# Fitting a nanobody to a VRR-NUC domain-containing protein

The site on this VRR-NUC domain-containing protein posed a mixed chemical problem. Its helices and loops displayed nonpolar side chains among acidic and basic ones, beside a short strand with backbone groups available for hydrogen bonding. A nanobody had to cover the nonpolar surface while accommodating charges of both signs. All structures and binding effects described here were predicted, and none was measured.

Target sequence: MATTTMPIPTESVEQQILFRWARMQRCRYPELDLLYHIPNGGSRKKAEAGRFKAEGVKAGIPDIFLPVPRDQYHGLYIELKRTKGGRISPEQVMWMEALTKQGYCCAVCKGHEAAIKVILDYLEGRDDWIWAYALQAGREDNR

Starting nanobody: EVQLVESGGGVVQPGGSLRLSCVASRIKVSVFNMAWYRQTPGNQRDWLATIKVKGKTNYADSVKGRFTVSRDNAKNTVYLQMNSLRPEDTALYYCRDNNLGYWGQGTLVTVSS

Backbone model:
């Protein structure tokens, strides 16, 4: 059979697609030059994990940051998940609560399509729509 | 983990009122945008109302003036006050944390004579 069953892309694949999109869109949205990935762990080797922690890498912080103010927000944090599965840990909830109290917008996005929608809604000042698009665009598998 | 539990649904006559509650655990409703949706069979969930972190509220045109979203941070609860209910308001009503993407199980509202 020539057609293979496509696995659900990893968070890393989703993130790479998102940043490729951001690079392609910078002429229209120059603010996307400021979109970047926040390292938050990922090494299983004890020596590397210890070095990252000593250098200030923190587990549970959202994956992606757009340090561009809009409306009442100082910037946008995105926790990027696979399109299916992916639970939000208690540590991730604690981070997003703390960041929101500091005036940042936080959103969980299932897949790059949801993240793109949230970023565009944020940049265009459509904060009333950010949350609906993030889950709707990411998948409706909770139904 | 994060859980939202809706209650207060039931049967009511046209023109009546109901107050729905959504009790949250493992998150604080005060620090996220909380929203209400409803769903009729065979249709997608329709957004109804949002209450934002700073207290600003937004409503779908279909319910504006009839429904009011509010929250009680001490009880970690979000409310939907529904007045002047119509048969077309019959639906399964859901609470959602719009930042984290969690849904409640829903509470059924039936408006009929």
């Amino acid at each position: 059979m020539a057609t293979t069953t496509m696995p659900i892309p990893t968070e890393s694949v989703e993130q790479q697609i998102l940043f490729r999109w951001a690079r392609m869109q910078r002429c229209r949205y120059p603010e996307l030059d400021l979109l970047y990935h926040i390292p938050n762990g990922g090494s299983r080797k004890k020596a590397e994990a210890g070095r990252f922690k000593a250098e200030g890498v923190k587990a549970g912080i959202p994956d992606i940051f757009l340090p561009v103010p809009r409306d009442q927000y100082h910037g946008l944090y995105i926790e990027l998940k696979r399109t299916k599965g992916g639970r939000i840990s208690p540590e991730q909830v604690m981070w997003m609560e703390a960041l929101t109290k500091q005036g940042y917008c936080c959103a969980v996005c299932k897949g790059h399509e949801a993240a793109i929608k949230v970023i565009l809604d944020y940049l265009e000042g459509r904060d009333d729509w950010i949350w609906a698009y993030a889950l709707q665009a990411g998948r409706e598998d909770n139904r | 983990e994060v859980q939202l539990v809706e209650s207060g649904g039931g049967v009511v006559q046209p023109g009546g009122s109901l107050r729905l509650s959504c009790v949250a655990s493992r998150i604080k409703v005060s620090v996220f945008n909380m929203a209400w949706y409803r769903q009729t069979p065979g249709n997608q969930r329709d957004w109804l109302a949002t209450i934002k972190v700073k207290g600003k509220t937004n409503y779908a045109d279909s319910v504006k003036g009839r429904f009011t979203v509010s929250r009680d941070n001490a009880k970690n609860t979000v409310y939907l006050q529904m007045n002047s209910l119509r048969p077309e308001d019959t639906a399964l009503y859901y609470c959602r944390d719009n930042n984290l993407g969690y849904w409640g199980q829903g509470t059924l509202v039936t408006v009929s004579s």

Numbering is sequential along each chain and follows no antibody scheme. At the start, the binder's CDR1 loop lay against the target helix carrying E97 and K101, CDR2 reached target D127 and D128, and CDR3 met the target strand at C106 and V108.

## R26K and F32L

With R26K and F32L in CDR1, the design was a far poorer predicted binder than the start. Binder R26 had only grazed target V93, whereas F32 had rested on target M96 and E97. The variant could not be placed reliably. Losing the broad aromatic face was a plausible cause, although the substitutions were not separated.

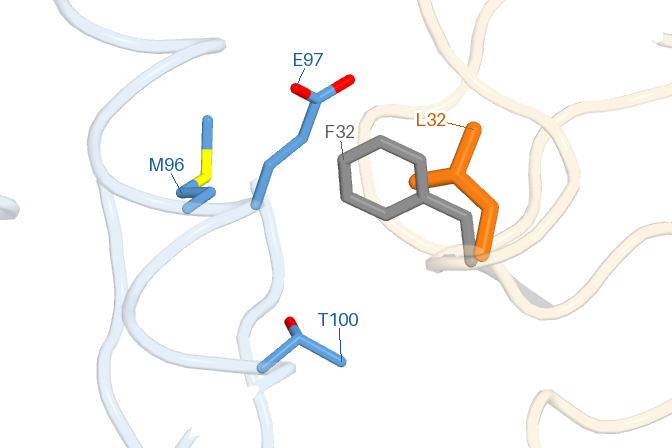
F32L is overlaid on the earlier pose, with the old side chain in gray, the new one in orange and target M96, E97 and T100 in blue. Dashes in these pictures mark polar contacts in a single prediction; the discussion ignores those that don't recur across predictions.

## F32Q and V53R

Combining F32Q in CDR1 with V53R in CDR2 made the modelled interface deteriorate sharply. The ring against target M96 and E97 became a polar amide, and the compact valine against target T100 became a long, charged arginine. Either could have disrupted packing, but no dependable binding arrangement emerged to show how.

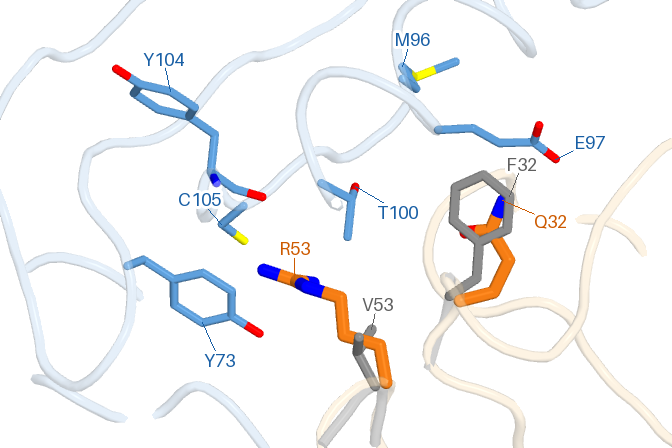
F32Q and V53R are overlaid on the earlier pose near target Y73, M96, E97 and T100.

## R26K and K28D

The CDR1 pair R26K and K28D gave a better predicted binder, which became the best design so far. Binder K28 had placed a positive charge close to target K101. D28 formed a salt bridge with that lysine and kept the backbone hydrogen bond to target E97, while binder K26 remained peripheral. Replacing repulsion with attraction was the likelier source of the gain, which came despite lost packing on target D128 and W131. The tolerance of R26K here also cast suspicion on F32L in the first design.

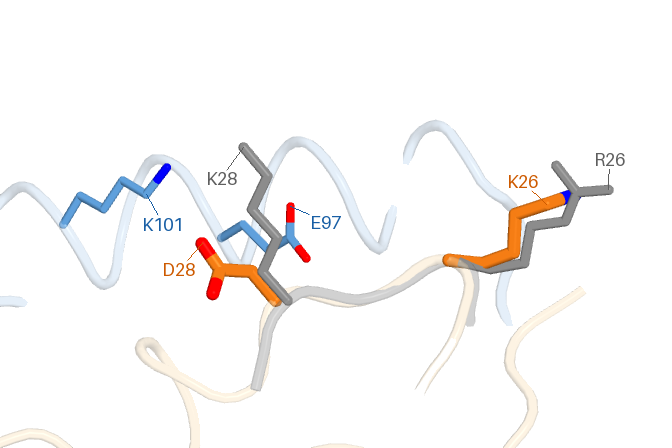
K28D and R26K are shown with target E97 and K101.

## Y102K

After Y102K in CDR3, the nanobody was expected to be a stronger binder, and the substitution was carried forward. The tyrosine had packed against target I88, whereas the lysine only brushed target R143. The binder shifted, losing the salt bridge from its D28 to target K101 and the packing of its Y37 on target L135. These contacts did not explain the improvement.

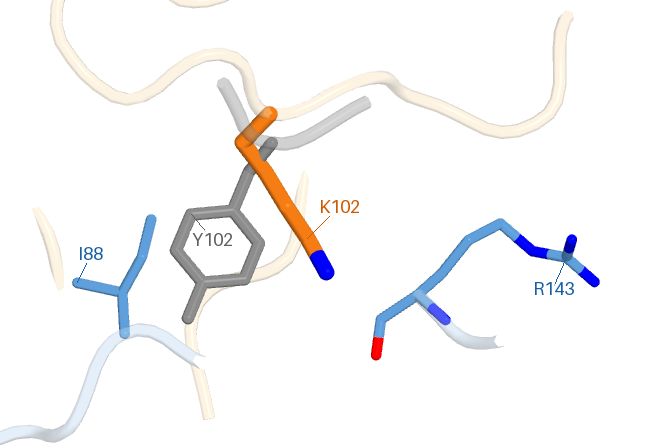
Y102K is shown with target I88 and R143.

## D28E

D28E in CDR1 produced a poorer predicted binder than the best design so far. The longer acid kept the backbone hydrogen bond to target E97 and regained a salt bridge with target K101, but also approached the negative charge of E97. Binder K52 and K54 lost their packing on target D127 and Q72, respectively. The repulsion and these losses may have outweighed the salt bridge.

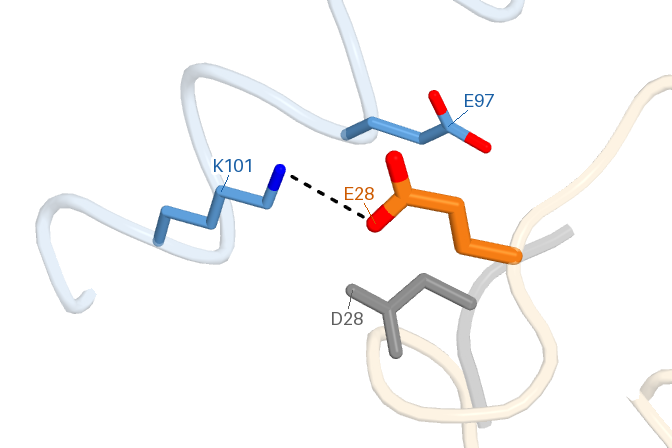
D28E is shown beside target E97 and K101.

## R96W and L100I

The modelled interface deteriorated greatly with R96W and L100I in CDR3. Binder R96 had skimmed target W129, I130, A132 and Y133, and the tryptophan settled against target A134. Binder I100 still met target I88 but exchanged target M96 for V93. The nanobody shifted, and CDR2 lost packing on target D127 and Q72. Either the bulky ring or the altered branching could have displaced it.

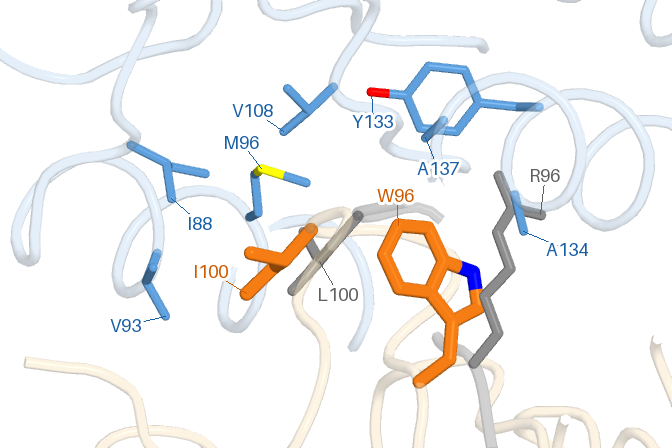
R96W and L100I are shown among target I88, V93, M96, Y133 and A134.

## K102Q

The design carrying K102Q in CDR3 was expected to be a weaker binder, so lysine stayed. The faint contact with target R143 gave way to no persistent contact, the binder moved, and its K54 no longer packed against target Q72. Position 102 may have influenced overall orientation, but its local contacts offered no clear reason to prefer lysine.

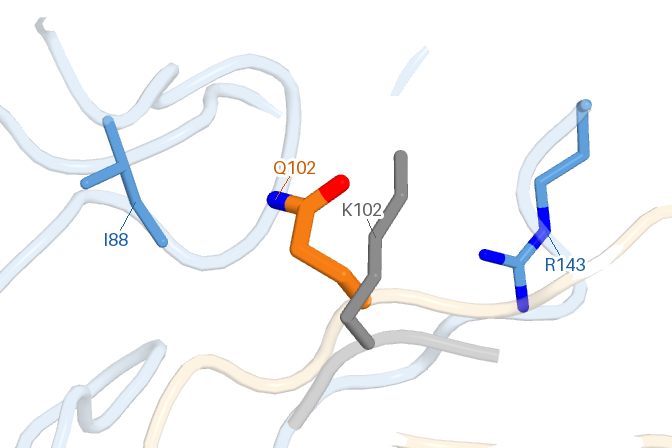
K102Q is shown with target I88 and R143.

## D28E and V31L

Together, D28E and V31L in CDR1 left predicted binding essentially unchanged, and the pair was not adopted. Binder E28 retained the backbone hydrogen bond to target E97, and L31 covered target E97, T100 and K101 as valine had. Since D28E alone had been unfavorable, leucine appeared to offset its cost, perhaps by fitting the helix surface more closely.

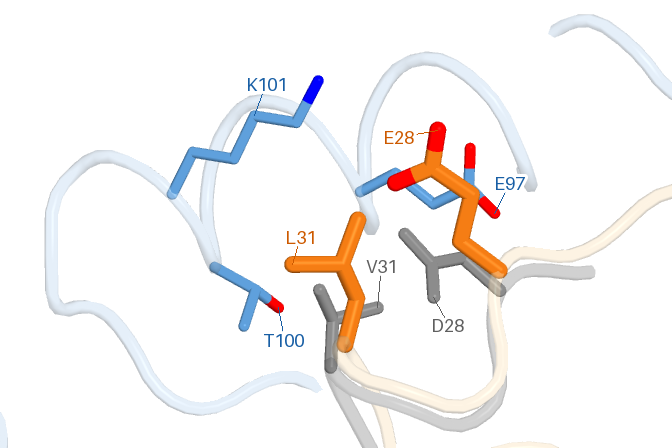
V31L and D28E are shown against target E97, T100 and K101.

## D28F

D28F in CDR1 yielded a much poorer predicted binder. The aspartate had made a backbone hydrogen bond to target E97, and with phenylalanine no trustworthy pose was found. A large nonpolar ring probably suited the charged surroundings of target E97 and K101 less well than a small acid.

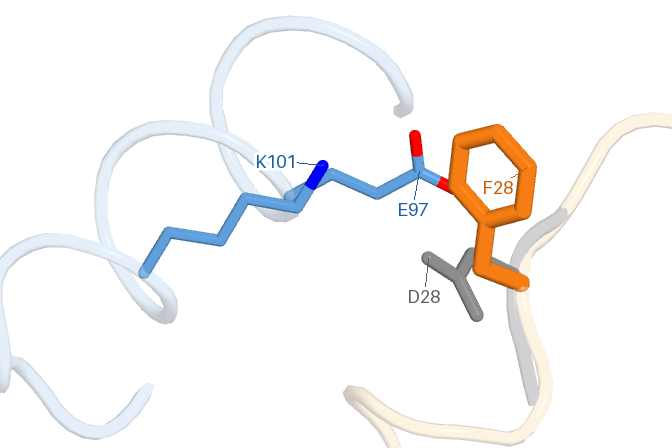
D28F is overlaid on the earlier pose beside target E97 and K101.

## N99G

With N99G in CDR3, the modelled interface deteriorated severely. Binder N99 had hydrogen-bonded to the backbone of target C106 and paired its own backbone with that of target V108. The variant had no reliable placement. Glycine removed the side-chain amide and added flexibility, which may have undermined both links to the strand.

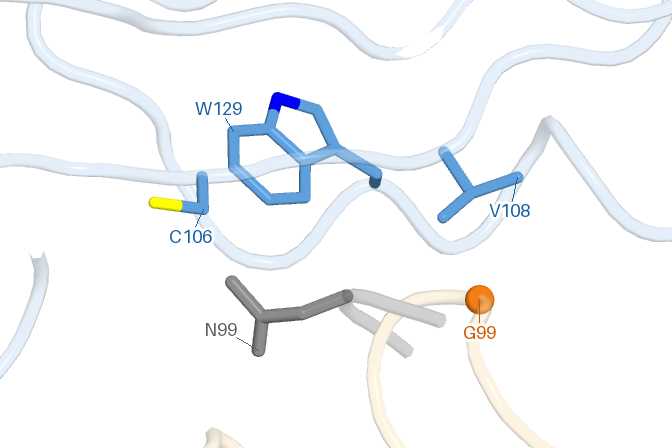
N99G is overlaid on the earlier pose near target C106, V108 and W129.

## V31I and N99S

A design with V31I in CDR1 and N99S in CDR3 was expected to be a far weaker binder. The original residues had engaged the target's helix and strand, respectively, and their replacements left the binding arrangement uncertain. Serine may have been too short to reach target C106, consistent with the glycine result, although V31I could also have contributed.

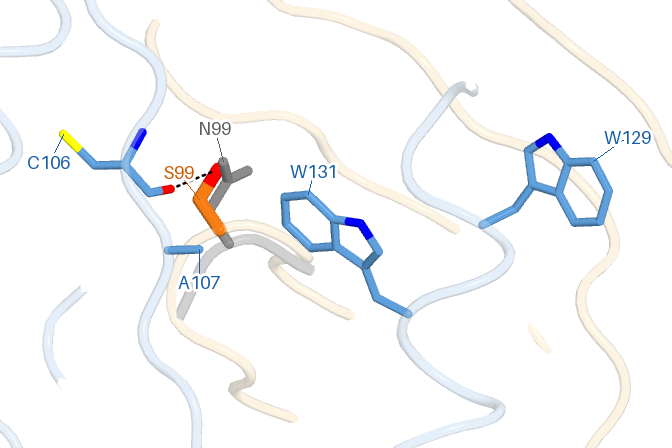
N99S is shown with target C106, A107, W129 and W131.

## V31K and N33Y

The CDR1 substitutions V31K and N33Y made a far poorer predicted binder. Binder V31 had lain against target E97, T100 and K101, and binder N33 had hydrogen-bonded to the backbone of target D127. The new lysine might have repelled K101, or the tyrosine might have crowded the target loop. Without a credible pose, neither explanation could be singled out.

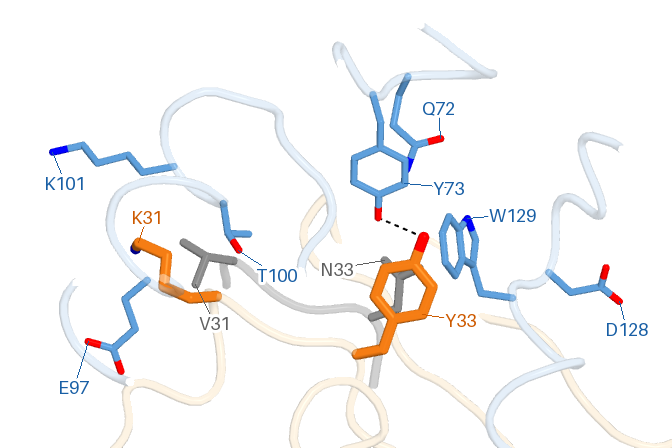
V31K and N33Y are shown near target E97, T100, K101, D128 and W129.

## V31L and R96M

The modelled interface improved with V31L in CDR1 and R96M in CDR3, and both entered the best design so far. Leucine kept the packing on target E97 and K101, though not on T100. Methionine packed against target Y133, which arginine had only grazed. Binder R45 also gained packing on target A137, and binder N98 a backbone hydrogen bond to target Y133. A flexible nonpolar chain plausibly suited that aromatic surface better than charged arginine or rigid tryptophan, but the gain belonged to the pair.

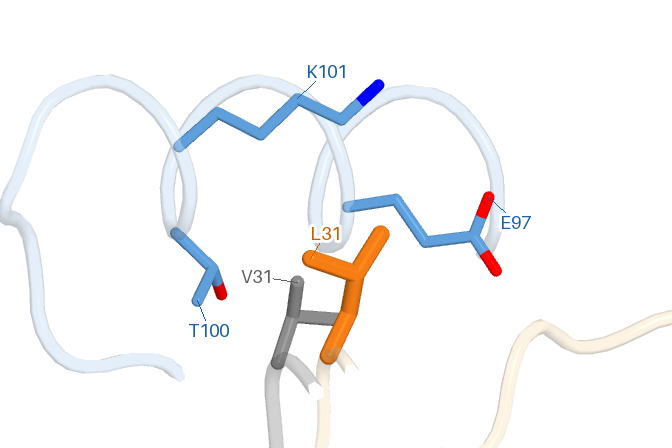
V31L is shown with target E97, T100 and K101.

## G101P

G101P in CDR3 left the nanobody a much poorer predicted binder. Glycine had made only glancing contact with target V108, Y133 and Q136, and the proline variant could not be positioned with confidence. Proline restricts backbone geometry, so it may have distorted the loop that presented binder N99 and L100.

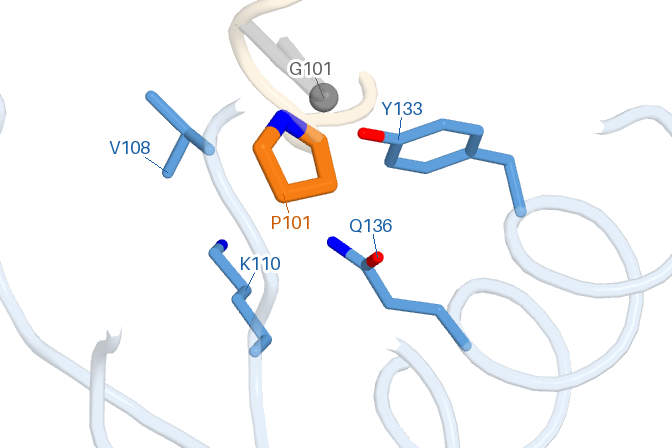
G101P is overlaid on the earlier pose near target V108, K110, Y133 and Q136.

## F32Y

With F32Y in CDR1, the design was expected to be a stronger binder, and the substitution was kept. Tyrosine preserved the ring's packing against target E97 and added a hydrogen bond to it, while binder V53 regained packing on target T100. Unlike leucine or glutamine, tyrosine offered both an aromatic face and a hydrogen-bond donor, which probably explained its fit.

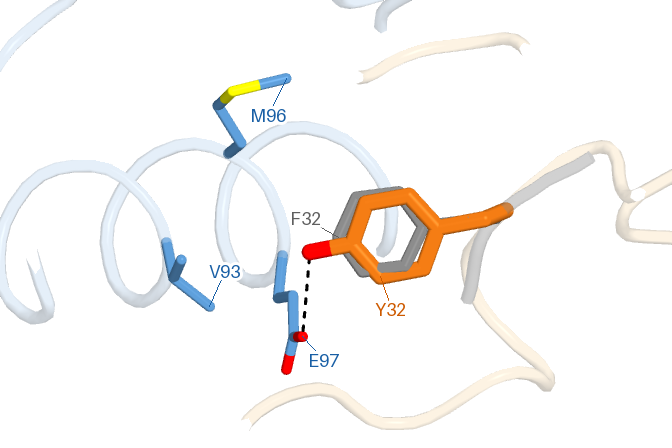
F32Y is shown with target V93, M96 and E97.

## R26K, K28D, V31L, F32Y, R96M and Y102K together

The best design overall carried these six substitutions. It was a far better predicted binder than the start, with a confidently modelled interface.

Final sequence: EVQLVESGGGVVQPGGSLRLSCVASKIDVSLYNMAWYRQTPGNQRDWLATIKVKGKTNYADSVKGRFTVSRDNAKNTVYLQMNSLRPEDTALYYCMDNNLGKWGQGTLVTVSS

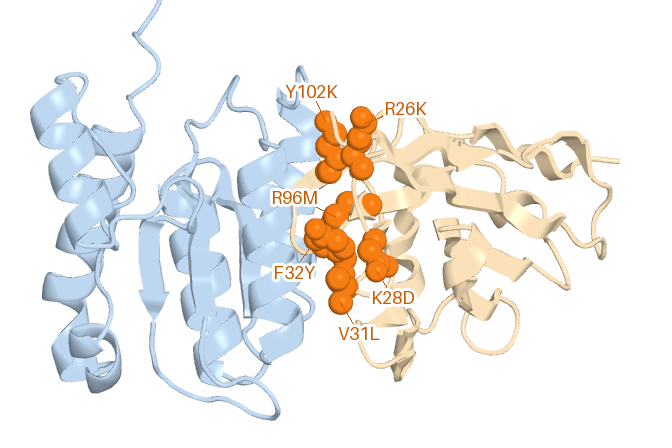
The final complex is shown with the target in pale blue, the binder in pale orange and the substituted side chains as orange spheres.

Along the target's E97 to K101 helix, the predictions favored a short acid at binder position 28, leucine at 31 and a hydrogen-bonding aromatic at 32, with binder V53 resting on target T100. In CDR3, they favored asparagine at 99 to bond with the target strand, leucine at 100 to cover target I88 and M96, and glycine at 101. Methionine at binder position 96 suited target Y133, though it was tested only in a pair, and the preference for lysine at 102 remained unexplained.

Binder N33, K52 and N98 supplied polar contacts to the target's D127 and D128 loop, while framework residues Y37, R45, W47 and W103 extended the interface over target I130 and A137.

The predictions argued against phenylalanine or a lone change to glutamate at binder position 28, shorter side chains at 99, and proline at 101. On the less specific evidence of paired substitutions, they also disfavored losing the ring at 32, placing positive charge at 28, 31 or 53, and adding bulky aromatics at 33 or 96.